# A minibinder against orotate phosphoribosyltransferase

The binder covers a patch of orotate phosphoribosyltransferase from Synergistota where the end of a helix meets strands and loops, and where hydrophobic side chains lie among charged ones. Nothing here is measured in a lab: structures and outcomes alike come from computer prediction.

Target sequence: MIENQEELRRRLEESGALQQGHFALSSGLHSGYYMQCALFLRFPGNASFAGKLLADSVRVLKPDFIVSPALGGLIVGHEVARHLCVPFIFCERREGLMQLKRFPHPDSGRFVVVEDVITTGGSSLETARVILSKGKVFWAATACIVDRSDGNACLPEPLISLWNVSFPNYSPEDCPYCKQGIPLTRPGSRNS

Starting binder, 63 residues in three helices: MSLVEQWEKAAAEYPLDELAKRVEVAAEIYAENLAGGDPRNIKLSRQYLESQIRVLRRKIAAQ

Predicted structure:
Amino acid sequence: MIENQEELRRRLEESGALQQGHFALSSGLHSGYYMQCALFLRFPGNASFAGKLLADSVRVLKPDFIVSPALGGLIVGHEVARHLCVPFIFCERREGLMQLKRFPHPDSGRFVVVEDVITTGGSSLETARVILSKGKVFWAATACIVDRSDGNACLPEPLISLWNVSFPNYSPEDCPYCKQGIPLTRPGSRNS
Amino acid sequence: MSLVEQWEKAAAEYPLDELAKRVEVAAEIYAENLAGGDPRNIKLSRQYLESQIRVLRRKIAAQ
């Protein structure tokens, strides 16, 4: 829905979760945009907004529970589960391995993996694999607020997103923001 | 890519025995949506079931 996308973008910008500027990424590339959904999700109204829209999108699949990778998926995952009135569980990475540590392993049921942002789909796939490792479970979909995979997510299930977006990256030699003289900022700085 | 195209692309990655299980679950989802009575969800869950069946038939034909 275009209206929901525009409202989502406005809330992302207002919260500081989506910023325009000149950013140095950990890859060494430069970008005109920075995104950190935690800044958006710290506001319960935003979390409820995104959670409801995602819940409505997956309701047809009749999920029995929601699962998210920690930490990025915790807030939005719980909001989706709340709107569907189903349990929420999460996986966490320990010693490099995605694990279901705090919950009994589900014996059955349909599940949706929920994340805040998907770039490659790797965390979603790892999370789903942990749940699929035993029991009569069914991976029905993956859902996220922002899909930045450029259609390249390695997910065997449909990816449902509120906003599909691609932000161009540049080498420092070809960066238009360097050429414009816009000061470079490093991601993760709240005062950059 | 449409939602139906995405469903079919995903279904194509499963081996035949797992895809058959997925068709069974898709049929259960459709039945639950029929009982729920929401016309949009009925249509969407029918499309999901049909997409899984189409892929299953293609895999059987390719053997």

Binder helix 1 lies along the target's E157 and P158, helix 2 crosses its F138, R110 and L61, and helix 3 reaches its V60 and L61. Each mutant is built on the baseline, the best design so far, and compared with it. All swaps are in the binder.

## Helix 1 and the far end of helix 2

Q: What happens with A10L+E32F, in helices 1 and 2?

A: The mutant comes out far behind in the prediction, with no reliable binding pose. In the baseline, A10 rests against target E157, while E32 lies against target K62 and forms a salt bridge with target R110. Phenylalanine cannot supply that negative charge, and leucine may crowd the alanine's space. Either swap could be responsible.

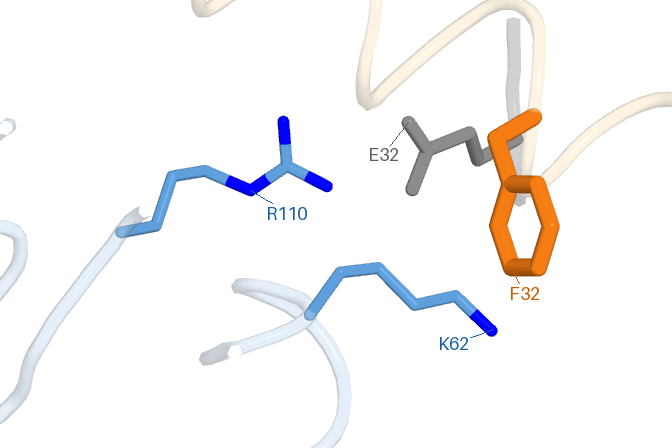
E32F, overlaid on the earlier pose near target K62 and R110, with the old side chain gray, the new one orange and target residues blue. Throughout, dashed lines are the polar contacts of just the one model drawn; only those that persist from model to model count as bonds in the text.

Q: How does Q6R, in helix 1, fare?

A: It comes out about level, so the baseline stays. Q6 only grazes target P158 and L159, and the longer, positive arginine grazes target L159 and N164. Neither side chain engages much.

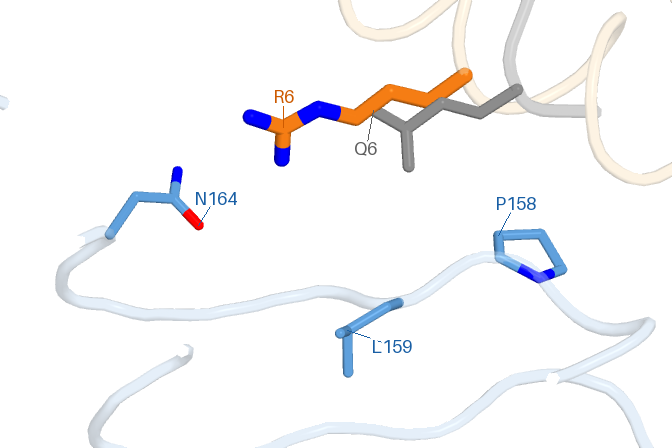
Q6R with target P158, L159 and N164.

Q: And Q6D, at the same position?

A: The prediction is again essentially unchanged. The short, negative aspartate gives up the glutamine's light touch and makes no lasting contact. With either charge tolerated, position 6 seems to contribute little in this baseline.

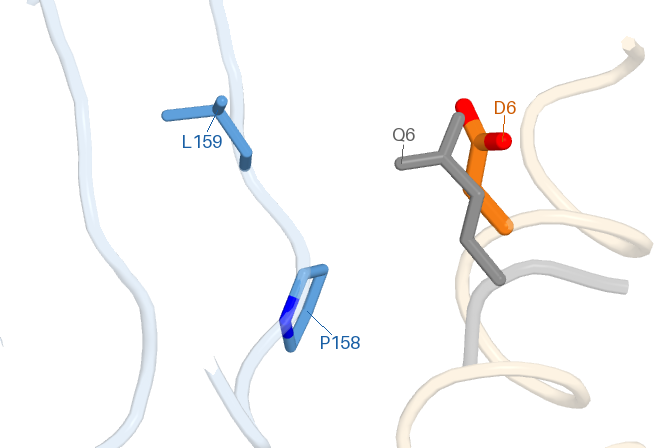
Q6D with target P158 and L159.

## Helices 2 and 3

Q: What does K21D+S45D do, in helices 2 and 3?

A: This pair falls far behind, and the model cannot place the binder with confidence. K21 originally brushes target V137, and S45 brushes target V60. Such faint contacts do not explain so large a loss. Aspartate is a poor helix former and an awkward neighbor for valine, but the two swaps cannot be judged separately.

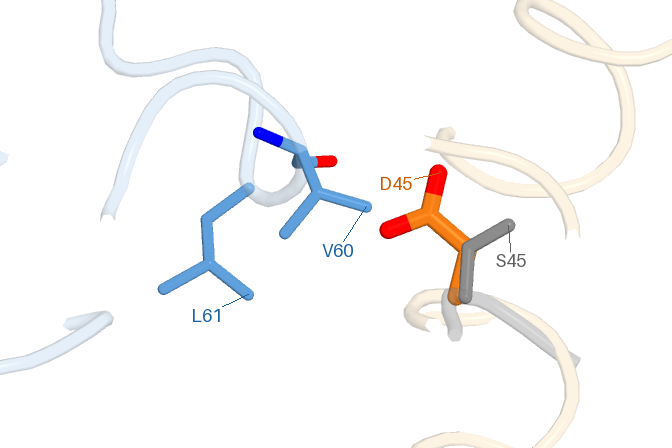
S45D, overlaid on the earlier pose near target V60 and L61.

Q: How does V25K, in helix 2, compare?

A: It comes out far behind, without a dependable pose. V25 sits against target F138 and R110. Lysine brings a long, positive side chain to a spot between an aromatic ring and another positive residue, so poor fit and repulsion are both plausible.

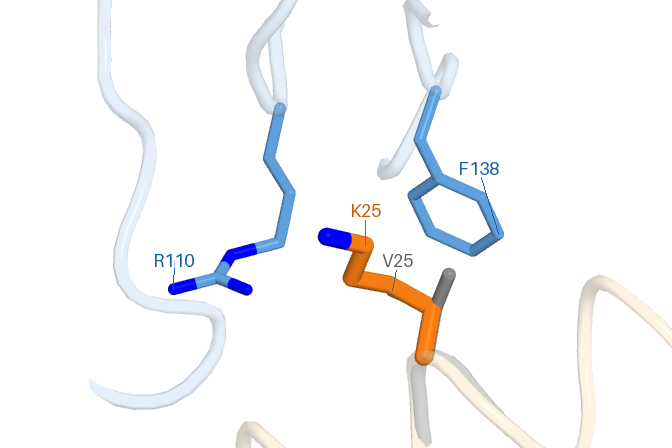
V25K, overlaid on the earlier pose near target R110 and F138.

Q: What about S45V alone, in helix 3?

A: The prediction puts it behind, and its pose is uncertain. Serine only skims target V60. Valine could in principle add hydrophobic contact there, but its branched side chain may fit badly or strain the helix. The contacts do not settle the cause.

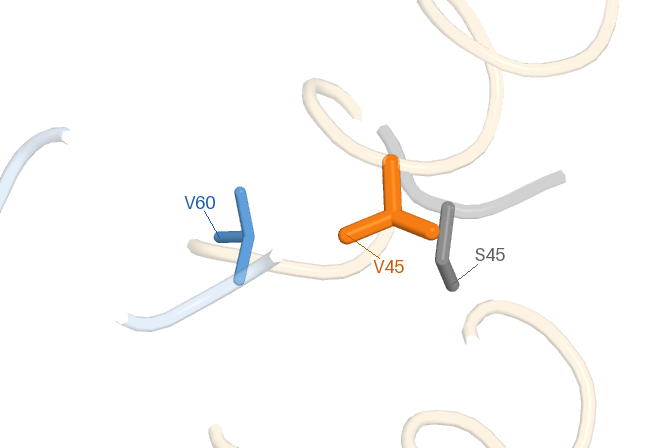
S45V with target V60.

Q: Where does E28T+L44F, in helices 2 and 3, land?

A: It lands far behind, with no trustworthy placement on the target. Threonine cannot keep the salt bridge between E28 and target R110, and phenylalanine puts a rigid ring where L44 rests on target V60. Both changes could hurt, in unknown shares.

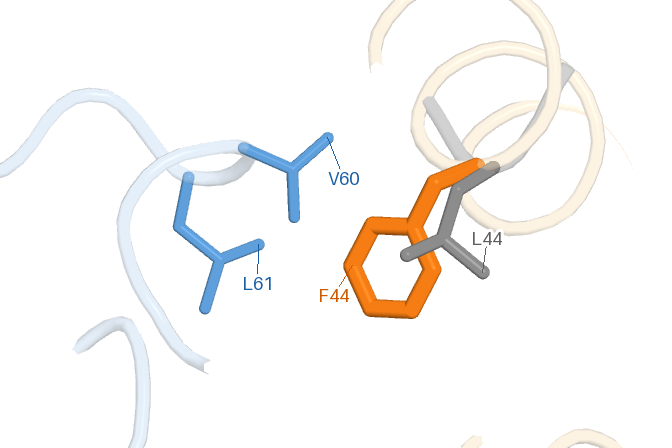
L44F, overlaid on the earlier pose near target V60 and L61.

Q: What is the effect of L44A on its own?

A: This mutant comes out behind and also lacks a reliable pose. Alanine is probably too short to cover target V60 as leucine does. Because alanine suits helices well, lost hydrophobic contact is a likelier cause than a weakened helix.

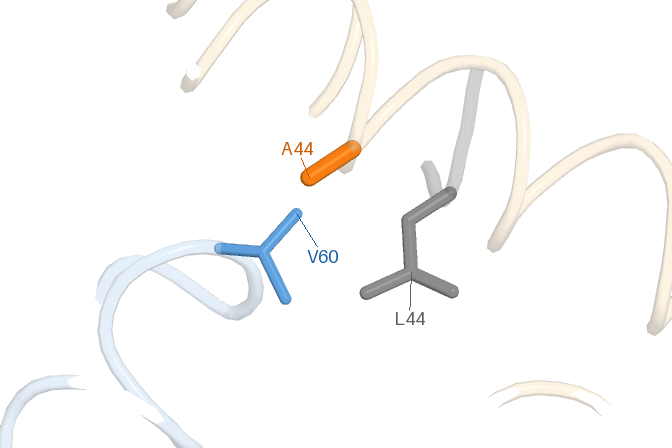
L44A with target V60.

## Helix 1 and the middle of helix 2

Q: How does E13Q, in helix 1, fare?

A: It comes out ahead in the prediction and becomes the baseline. E13 has no lasting contact with the target, whereas glutamine lightly touches target L155 and P156. That hardly accounts for the gain. The swap removes a negative charge while keeping the shape, which may ease the approach to the stretch carrying target E157.

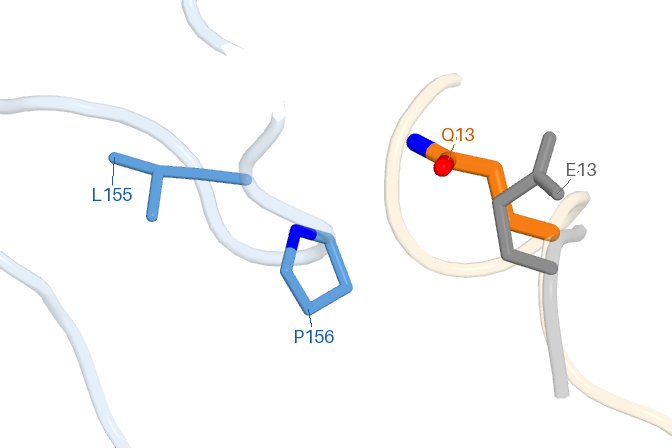
E13Q with target L155 and P156.

Q: What follows from V25L, in helix 2?

A: The mutant drops far behind the new baseline, and no convincing pose emerges. Leucine is hydrophobic like valine, but longer and differently branched. Since lysine also fares badly here, the space against target R110 and F138 probably demands a compact side chain, and charge need not be the main problem with V25K.

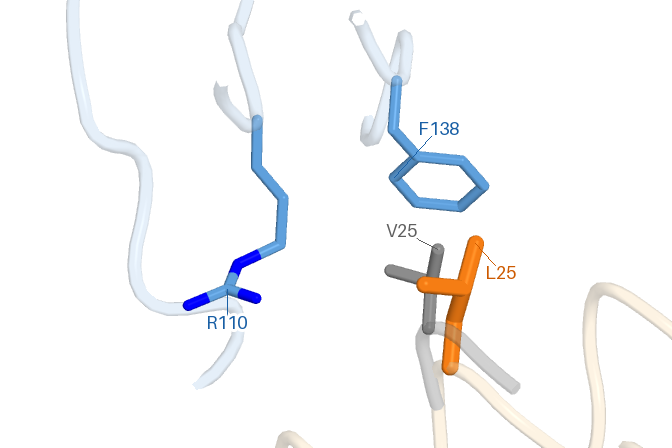
V25L with target R110 and F138.

Q: What about I29V, one helical turn further along?

A: It comes out far behind, with the binder's position left uncertain. I29 nestles against target L61 and R110. Valine keeps the branching but is one carbon shorter, which suggests that this baseline depends on isoleucine's full reach.

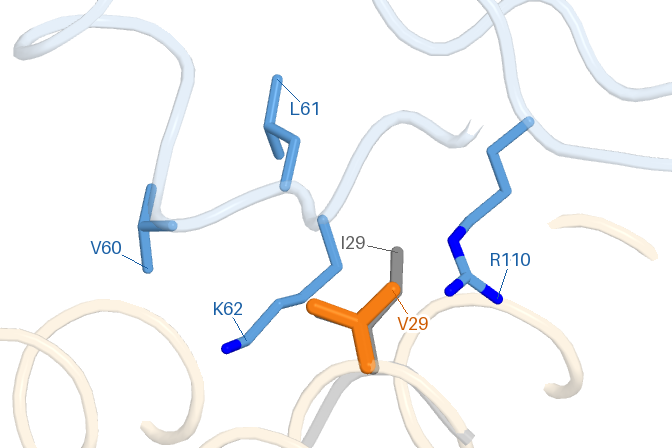
I29V with target V60, L61, K62 and R110.

## Helix 1, the following loop and helix 2

Q: What does W7F, in helix 1, do?

A: The prediction places it far ahead, and it joins E13Q in the baseline. Tryptophan rests on target P158, while phenylalanine lies against both P158 and target L61. The smaller ring apparently fits better between these nonpolar residues.

Other contacts shift too. Binder Q6 gains a hydrogen bond to the backbone of target L159, and binder N33 settles against target V60, although binder A10 loses its packing with target P158.

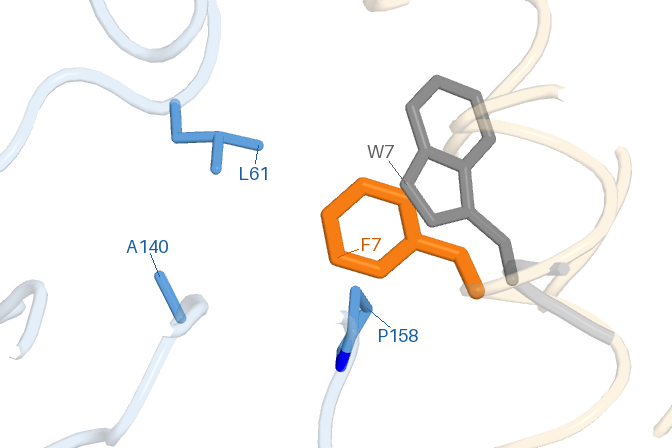
W7F with target L61, A140 and P158.

Q: How does Y14K+A20P, in the loop and helix 2, compare?

A: The pair comes out ahead, and both swaps are carried forward. Y14 hydrogen-bonds to target E157. Lysine instead forms a salt bridge with it and a hydrogen bond to the backbone of target P156, chemistry that suits this acidic loop. Neither alanine nor proline at binder position 20 keeps contact with the target. The contacts point toward K14, but proline could affect the binder's shape, so neither swap can claim the gain alone.

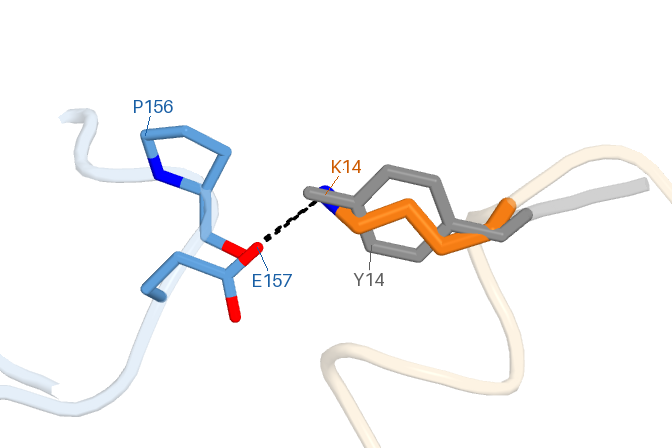
Y14K with target P156 and E157.

Q: What happens with A10P+I29V, in helices 1 and 2?

A: This mutant comes out behind, so the baseline stands. A10 only brushes target P156 and E157, whereas proline presses against target E157 and P158. Meanwhile, binder Q6 loses its packing on target P158 and its hydrogen bond to the backbone of target L159, perhaps because proline distorts helix 1.

V29 still contacts target L61 and R110, as isoleucine does. Valine can therefore hold that position in this setting, unlike in the earlier I29V mutant, and the loss cannot be assigned to either swap.

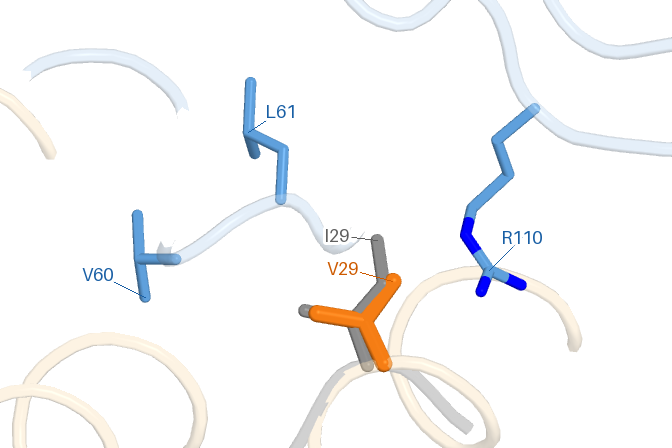
I29V with target V60, L61 and R110.

Q: How does Q6I+I29Q, in the same helices, fare?

A: It comes out far behind, and the pose becomes unreliable. Q6 now lies against target P158 and hydrogen-bonds to the backbone of target L159, a bond that an isoleucine side chain cannot make. Glutamine at binder position 29 puts a polar amide where isoleucine meets target L61 and R110. Either change could be costly, and the tolerance seen earlier at position 6 may no longer apply.

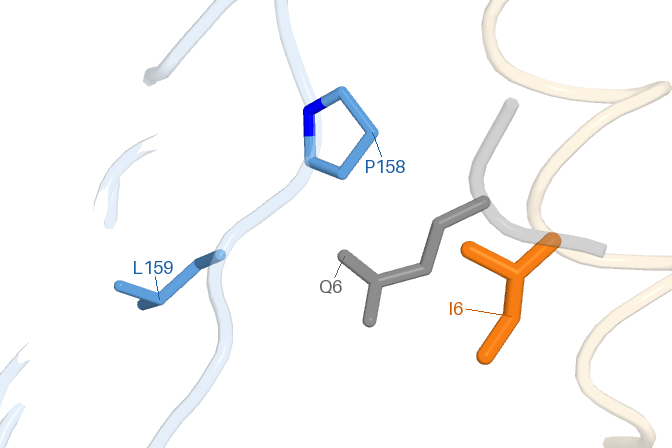
Q6I, overlaid on the earlier pose near target P158 and L159.

## The whole interface

The best design carries W7F+E13Q+Y14K+A20P. It comes out far ahead of the start in the prediction, with a confidently modelled interface.

Final binder sequence: MSLVEQFEKAAAQKPLDELPKRVEVAAEIYAENLAGGDPRNIKLSRQYLESQIRVLRRKIAAQ

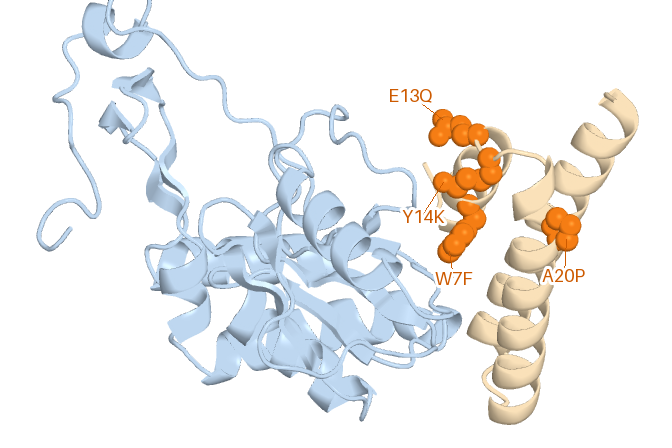
The final complex, with the target pale blue, the binder pale orange and side chains that differ from the start shown as orange spheres.

The predictions favor closely fitted hydrophobic side chains on this target. Binder F7 spans target L61 and P158, compact V25 meets target F138 and R110, I29 reaches target L61 and R110, and L44 covers target V60. Binder L3, never varied, extends this surface to target P158 and I160.

Around them, the favored design pairs opposite charges: binder E28 and E32 with target R110, and binder K14 and R22 with target E157. Binder Q6 and N33 hydrogen-bond to the backbone of target L159 and V60, respectively, and binder N41 also rests on V60. These polar contacts have less direct support, since none is removed on its own from the final design. At binder position 13, neutral glutamine is preferred to glutamate.

The predictions argue against longer side chains at binder position 25, shortening I29 or L44, valine at 45, and a return to tryptophan at 7. More tentatively, because the evidence comes from paired swaps, they discourage removing the acids that face target R110, placing leucine or proline at binder position 10, adding aspartates at 21 and 45, or making position 29 polar.